# Shaping a minibinder for a DUF192 protein

The target is a DUF192 domain-containing protein from a Deltaproteobacteria bacterium.

Target sequence: MRRVSIVNRTTSRTIFENAAMTEGFSERLTGLMFRNKPLEFDALVIDKCDSIHTFFMRFAIDAIFLNKEGRIIRIVKNIKPFRIILPISNACYVIECESRETTEQNFHTGDTIEFCTR

Starting binder: PLAAAHFSWDEAGISRAEIARHLDVPEGEGDEVELTPKQMERYEELLEIARERYRERQAAKAEREAQ

Here is the predicted structure of the unmutated complex.
């Protein structure tokens, strides 16, 4: 995985300074499975992804779905372990993070997100 | 760990309806679905099918673009 900052360009705010981004098939498969807290990164970005699962997760997550231009098209909050999210049309990236109340303050449908390499 | 590929289901040519049918769950875009252990096994099987279909579609796409 490579490290990126997650920036909301619509609001001009850096939301996660130390996120990880998947670079390969196996990283996209495993995501946050079997991981305990605390994580070494604030969020996980899964590329080439229109659906997620939370099998073998140990905590609830929030998932922010982006289209290929980096625009937020769906936000799914408080996803419990052992769930799937059925595919979302035009979704190309997913940001996963531990479920938190601030997600709705940091991300709004229609916002444009940029991933900045660290 | 689960033997599966995470890729766009759309790129694999697998519809949301097909996924819902395979899992015996209601169809809904972006719906969060809790799966029973048996449904998880069916999901794993579906991921194997999707991985193969994705490879086939990527190979066909590359062939068209090379022409």
């Amino acid at each position: 995985m490579r490290r990126v900052s997650i920036v909301n360009r619509t609001t001009s705010r850096t939301i996660f300074e130390n996120a990880a981004m998947t670079e390969g098939f196996s990283e996209r498969l495993t995501g946050l499975m079997f991981r305990n807290k605390p994580l070494e990164f604030d969020a996980l970005v899964i590329d080439k992804c229109d659906s997620i699962h939370t099998f073998f997760m140990r905590f609830a997550i929030d998932a922010i779905f982006l289209n290929k231009e980096g625009r937020i098209i769906r936000i799914v909050k408080n996803i419990k372990p052992f769930r799937i999210i059925l595919p979302i049309s035009n979704a190309c990236y997913v940001i996963e993070c531990e479920s938190r109340e601030t997600t709705e303050q940091n991300f709004h449908t229609g916002d444009t997100i940029e991933f900045c390499t660290r | 760990p689960l033997a599966a590929a995470h890729f766009s289901w759309d790129e694999a040519g697998i519809s949301r309806a097909e996924i819902a049918r395979h899992l015996d769950v209601p169809e809904g875009e972006g719906d969060e679905v809790e799966l029973t252990p048996k449904q998880m096994e069916r999901y794993e099987e579906l991921l194997e099918i999707a991985r193969e279909r994705y490879r086939e579609r990527q190979a066909a796409k590359a062939e068209r673009e090379a022409q």

Every complex described here is a computed model, and every binding outcome is a prediction from those models, not a measurement.

## 1. What does Pro26Met/Asp31Tyr do?

Predicted binding is reduced relative to the starting design, our baseline. The binder's Asp31 had a backbone hydrogen bond with target Leu86, which Pro26 grazed. With both loop residues replaced, the binder cannot be placed reliably, leaving the cause unclear.

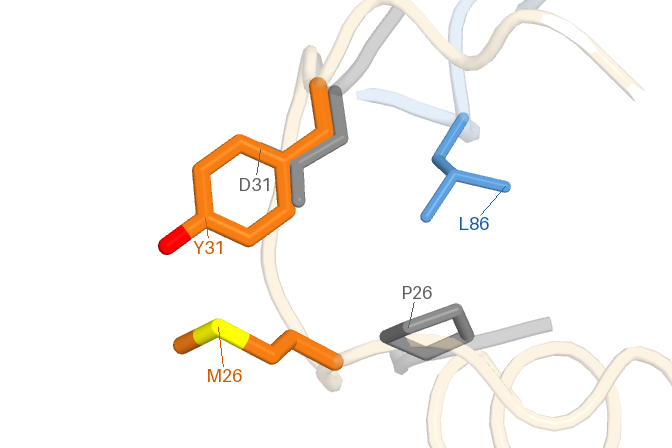
Pro26Met/Asp31Tyr near target Leu86, with old side chains gray, new ones orange and target residues blue. Each close-up shows one of several predicted models, with close polar atoms joined by dashes; the text follows the consensus of the predictions, so the two can differ.

## 2. How does Arg16Trp/Glu29Arg fare?

This design is less likely to bind, by the model. Arg16, in the binder's first helix, hydrogen-bonded to target Pro87's backbone, and loop residue Glu29 to target Arg74 and Ser89. Disrupting those bonds may be costly, but no trustworthy pose emerges to check.

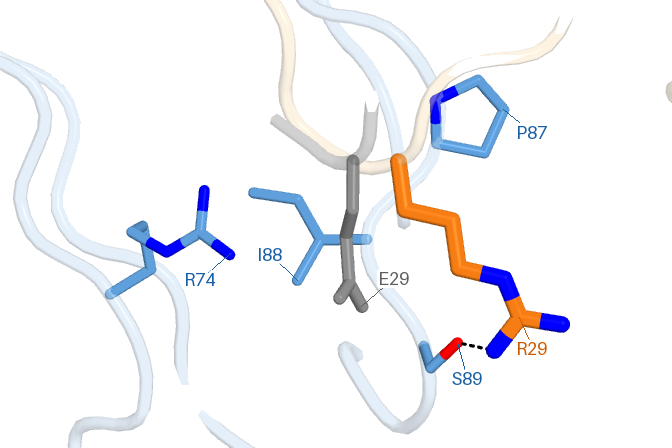
Glu29Arg with target Arg74, Pro87, Ile88 and Ser89.

## 3. What about Gly28Asp/Tyr43Phe?

Predicted binding is reduced. In the binder's second helix, Phe43 still meets target His53, Phe55 and Ile84, while loop residue Asp28 finds no lasting partner. The pose shifts and the binder's N-terminal loop loses contacts, perhaps reflecting the missing hydroxyl or the loss of glycine's flexibility.

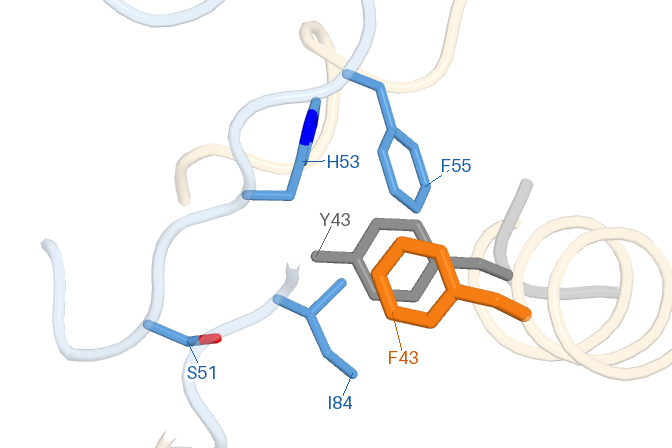
Tyr43Phe beside target His53, Phe55 and Ile84.

## 4. Does Pro26Lys/Arg51His make a difference?

Predicted binding is essentially unchanged, so the baseline stays. Lys26 gives up a glancing touch on target Leu86, and position 51 in the second helix holds no consistent contact before or after.

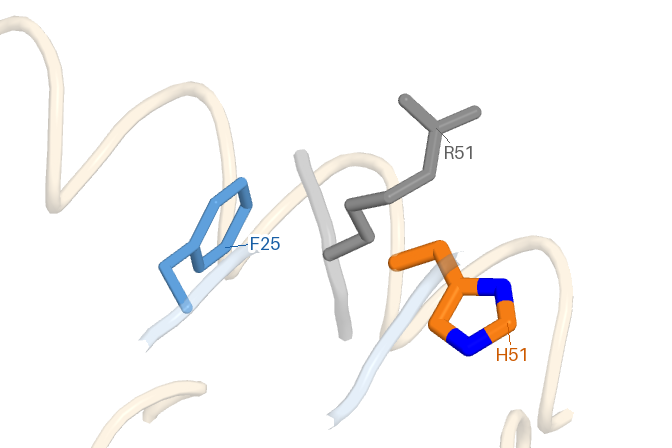
Arg51His with target Phe25.

## 5. What happens with His6Asn/Ala20Leu?

Predicted binding is improved, and this design becomes the baseline. In the binder's loop, Asn6 hydrogen-bonds to target Arg28's backbone and adds contact with target Ile46. In the first helix, Leu20 reaches target Leu86, which alanine did not. That hydrophobic pairing plausibly helps, though neither mutation is tested alone.

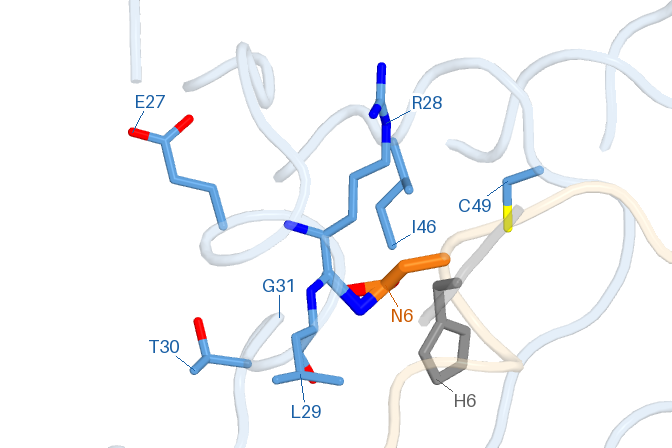
His6Asn among target Arg28, Leu29 and Ile46.

## 6. How does Val33Arg/Leu35Met compare?

The model makes this design less likely to bind. On the binder's strand, Arg33 keeps the backbone bond to target Ile84 but loses valine's packing against it. Nearby Met35 gains a backbone bond to target Phe82 but leaves Phe55. The lost hydrophobic contacts may outweigh the gain.

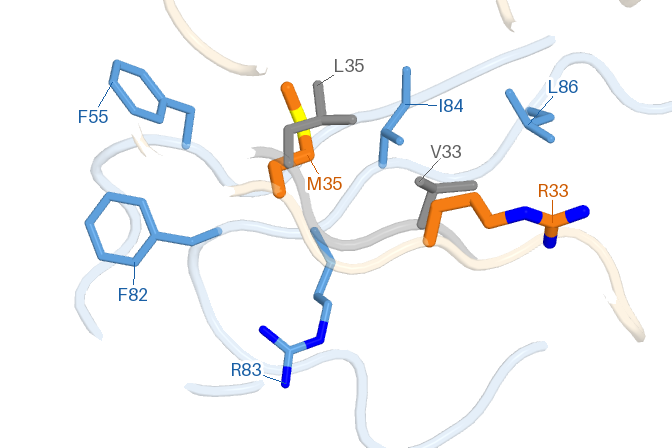
Val33Arg/Leu35Met with target Phe55, Phe82, Ile84 and Leu86.

## 7. Where does Glu32Lys/Val33Leu lead?

Predicted binding is sharply reduced. The binder's Glu32 formed a salt bridge with target Arg83; Lys32 loses it and instead meets target Val76, Lys77 and Ile79. Leu33 retains valine's contacts, making charge reversal the likelier culprit on this strand.

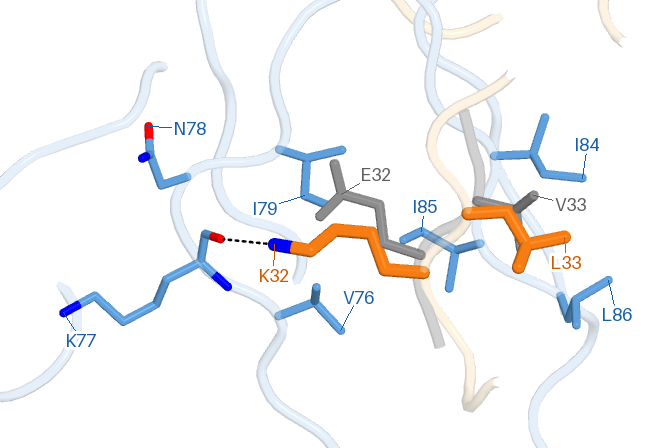
Glu32Lys/Val33Leu with target Val76, Lys77, Ile79 and Ile84.

## 8. What comes of Asn6Leu/Glu34Tyr?

By the model, binding is about as likely as before, and the baseline stands. Leu6 loses the hydrogen bond to target Arg28 and only skims the surface. On the strand, Tyr34 trades a salt bridge with target Arg83 for added contact with target Phe82, which may offset the losses.

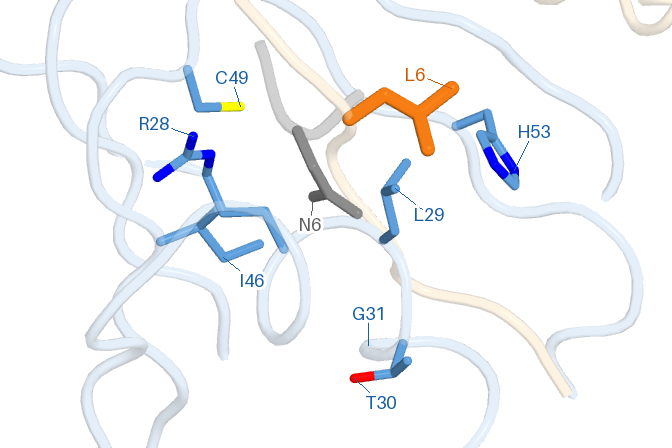
Asn6Leu near target Arg28, Leu29 and Ile46.

## 9. What does Asn6Gln/Asp10Lys change?

Predicted binding is reduced. In the binder's loop, Gln6 exchanges packing against target Arg28, Leu29 and Ile46 for Ile52, while Lys10 loses a backbone hydrogen bond to target Asp50. Binder Trp9 also slips off Asp50, suggesting a loosened loop.

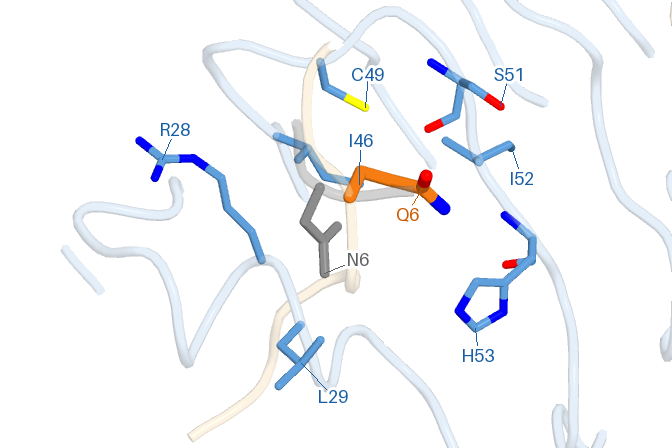
Asn6Gln with target Arg28, Leu29, Ile46 and Ile52.

## 10. How does Leu2Pro/Glu18Ala turn out?

This design is more likely to bind, by the model, and becomes the baseline. Near the N-terminus, Pro2 loses leucine's backbone bond to target His53, while helical Ala18 stays off the interface. Binder Leu35 gains a backbone bond to target Phe82. These contacts explain little; loop stiffening or helix stabilization might contribute.

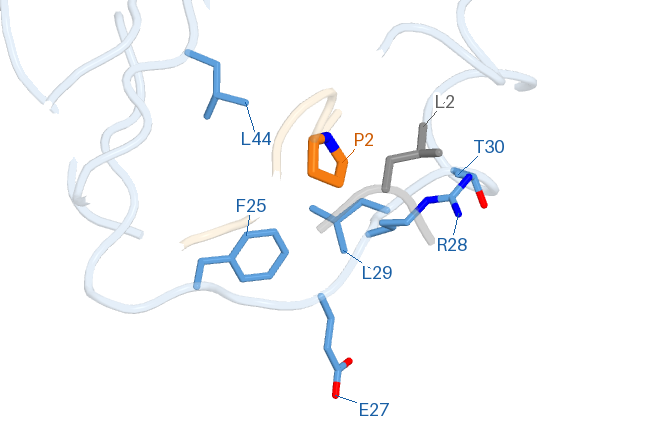
Leu2Pro near target Phe25, Glu27 and Leu29, with the old binder overlaid on the new pose.

## 11. What follows from Phe7Gln/Leu20Met?

Predicted binding is reduced. Loop position 7 switches its backbone bonding from target Lys48 to Asp50 and Ser51, while Met20 still rests against target Leu86. Binder Leu35 loses its bond to target Phe82. Removing the aromatic ring may unsettle the loop, or methionine may fit less snugly.

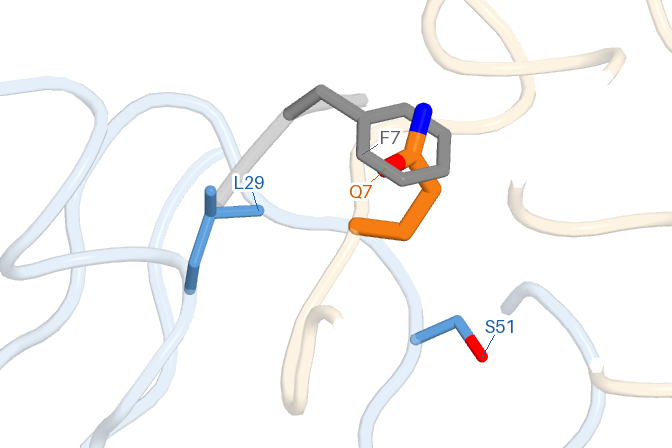
Phe7Gln near target Leu29 and Ser51, with the old binder overlaid on the new pose.

## 12. What is the effect of Ala3Thr/Tyr43Ile?

The design is far less likely to bind, by the model. Loop position 3 only brushes the target either way. Ile43 keeps target Phe55 and Ile84 but loses His53, suggesting that a short, branched side chain cannot span this patch as a ring does.

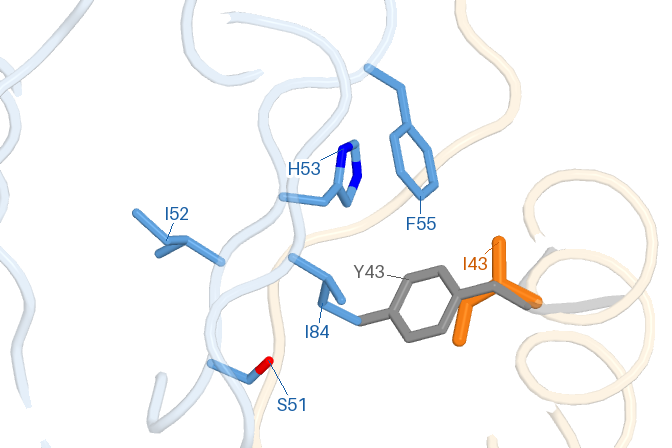
Tyr43Ile beside target His53, Phe55 and Ile84.

## 13. How about Ser8Tyr/Glu44Ile?

Predicted binding is reduced. The binder's Ser8 hydrogen-bonded to target Asp50; the bulkier Tyr8 instead lies against target Lys48, Cys49 and Asp50. Helical position 44 only grazes target Phe55 in both designs, so the lost loop bond is a plausible cause.

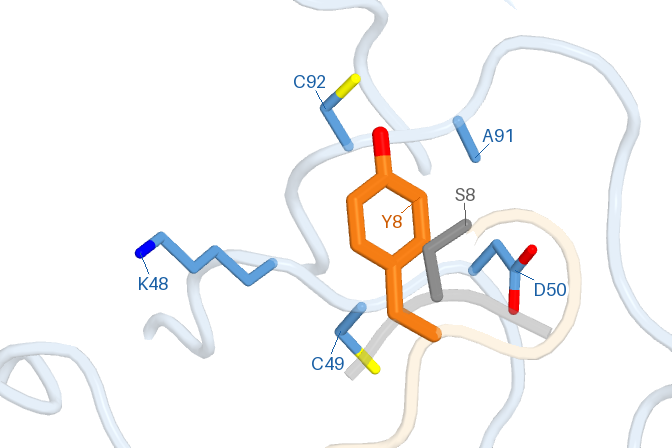
Ser8Tyr with target Lys48, Cys49 and Asp50.

## 14. What does Arg16Gly/Leu20Tyr bring?

Binding becomes less likely, by the model. Gly16 loses arginine's contacts with target Leu86 and Pro87, including the hydrogen bond, while Tyr20 still meets Leu86. Glycine may also destabilize the helix. Any relief from repulsion with target Arg74 apparently falls short.

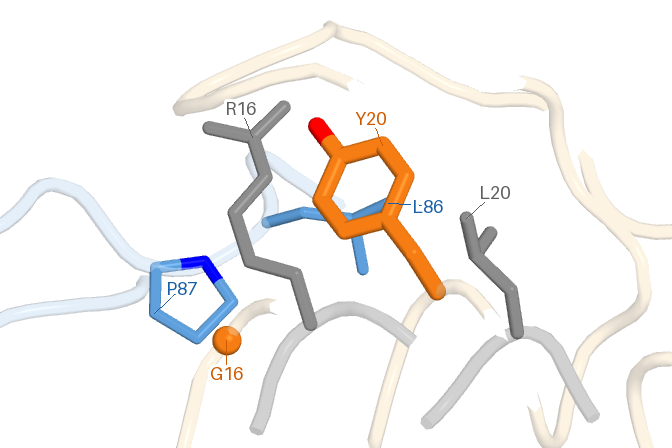
Arg16Gly/Leu20Tyr near target Leu86 and Pro87.

## 15. How does Asp10Glu/Arg55Gln perform?

Predicted binding is improved, and both mutations join the baseline. Glu10 keeps its backbone bond to target Asp50 and adds a hydrogen bond to target Asn90's backbone. Its longer reach may be worth sitting near Asp50's like charge. Helical position 55 has no lasting contact either way, though it could contribute indirectly.

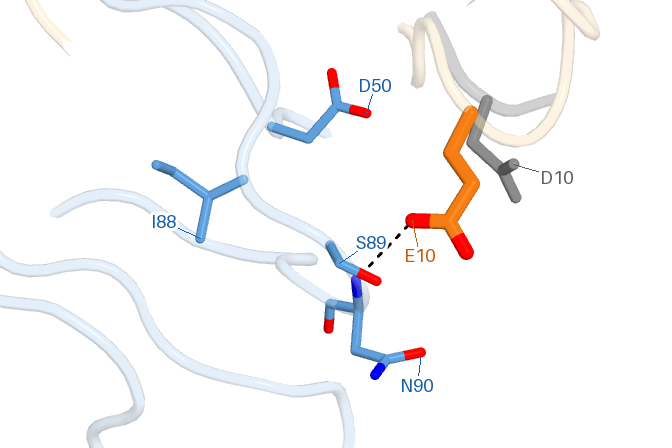
Asp10Glu with target Asp50, Ser89 and Asn90.

## 16. What happens with Ala17Ser/Lys38Arg?

Predicted binding is effectively unchanged, and neither mutation is kept. Both positions sit in binder helices, off the interface. A salt bridge appears between binder Arg51 and target Glu27, without evident benefit.

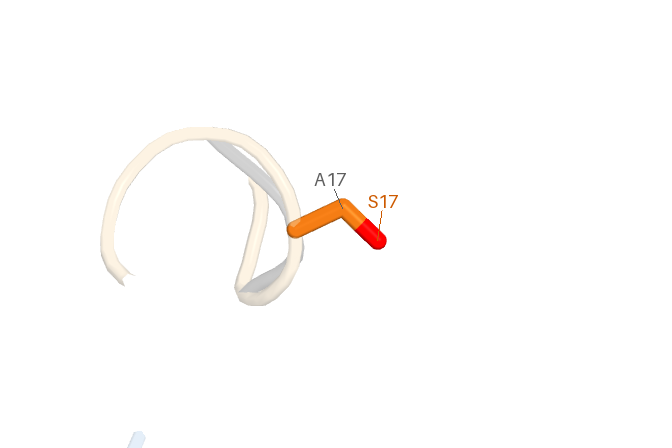
Ala17Ser, with no target residue close enough to show.

## What does this target want from a binder?

The best design is the fifteenth, carrying Leu2Pro/His6Asn/Asp10Glu/Glu18Ala/Ala20Leu/Arg55Gln. Its predicted binding is greatly improved over the start, and its interface is modeled with confidence.

Final binder: PPAAANFSWEEAGISRAAILRHLDVPEGEGDEVELTPKQMERYEELLEIARERYQERQAAKAEREAQ

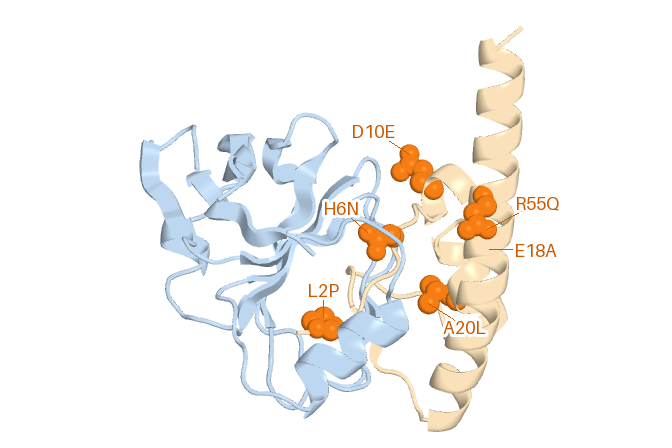
The final complex, with the target pale blue, the binder pale orange and side chains that differ from the start as orange spheres.

The predictions favor a binder that pairs its backbone at positions 31 and 33 with target Leu86 and Ile84. Acidic Asp31 and Glu32 complement target Arg74 and Arg83, while Glu34 looks more replaceable. Hydrophobic side chains surround this pairing: binder Ile19, Leu20 and Val33 cover target Leu86, and binder Leu35, Met40 and Tyr43 gather around target Phe55.

They also favor well-placed hydrogen bonds, from the binder's small Ser8 to target Asp50, and from its longer Glu10 and Arg16 to the target backbone at Asn90 and Pro87. Binder Asn6 ends up bonding to target Thr22, Gly24 and Asp47, but its shifting partners make its role less certain.

Because the mutations come in pairs, individual blame remains an inference. Still, the predictions argue most strongly against a positive charge at binder position 32 or losing the aromatic ring at 43. They also discourage bulk at 8, lysine at 10, arginine at 33 and giving up Arg16.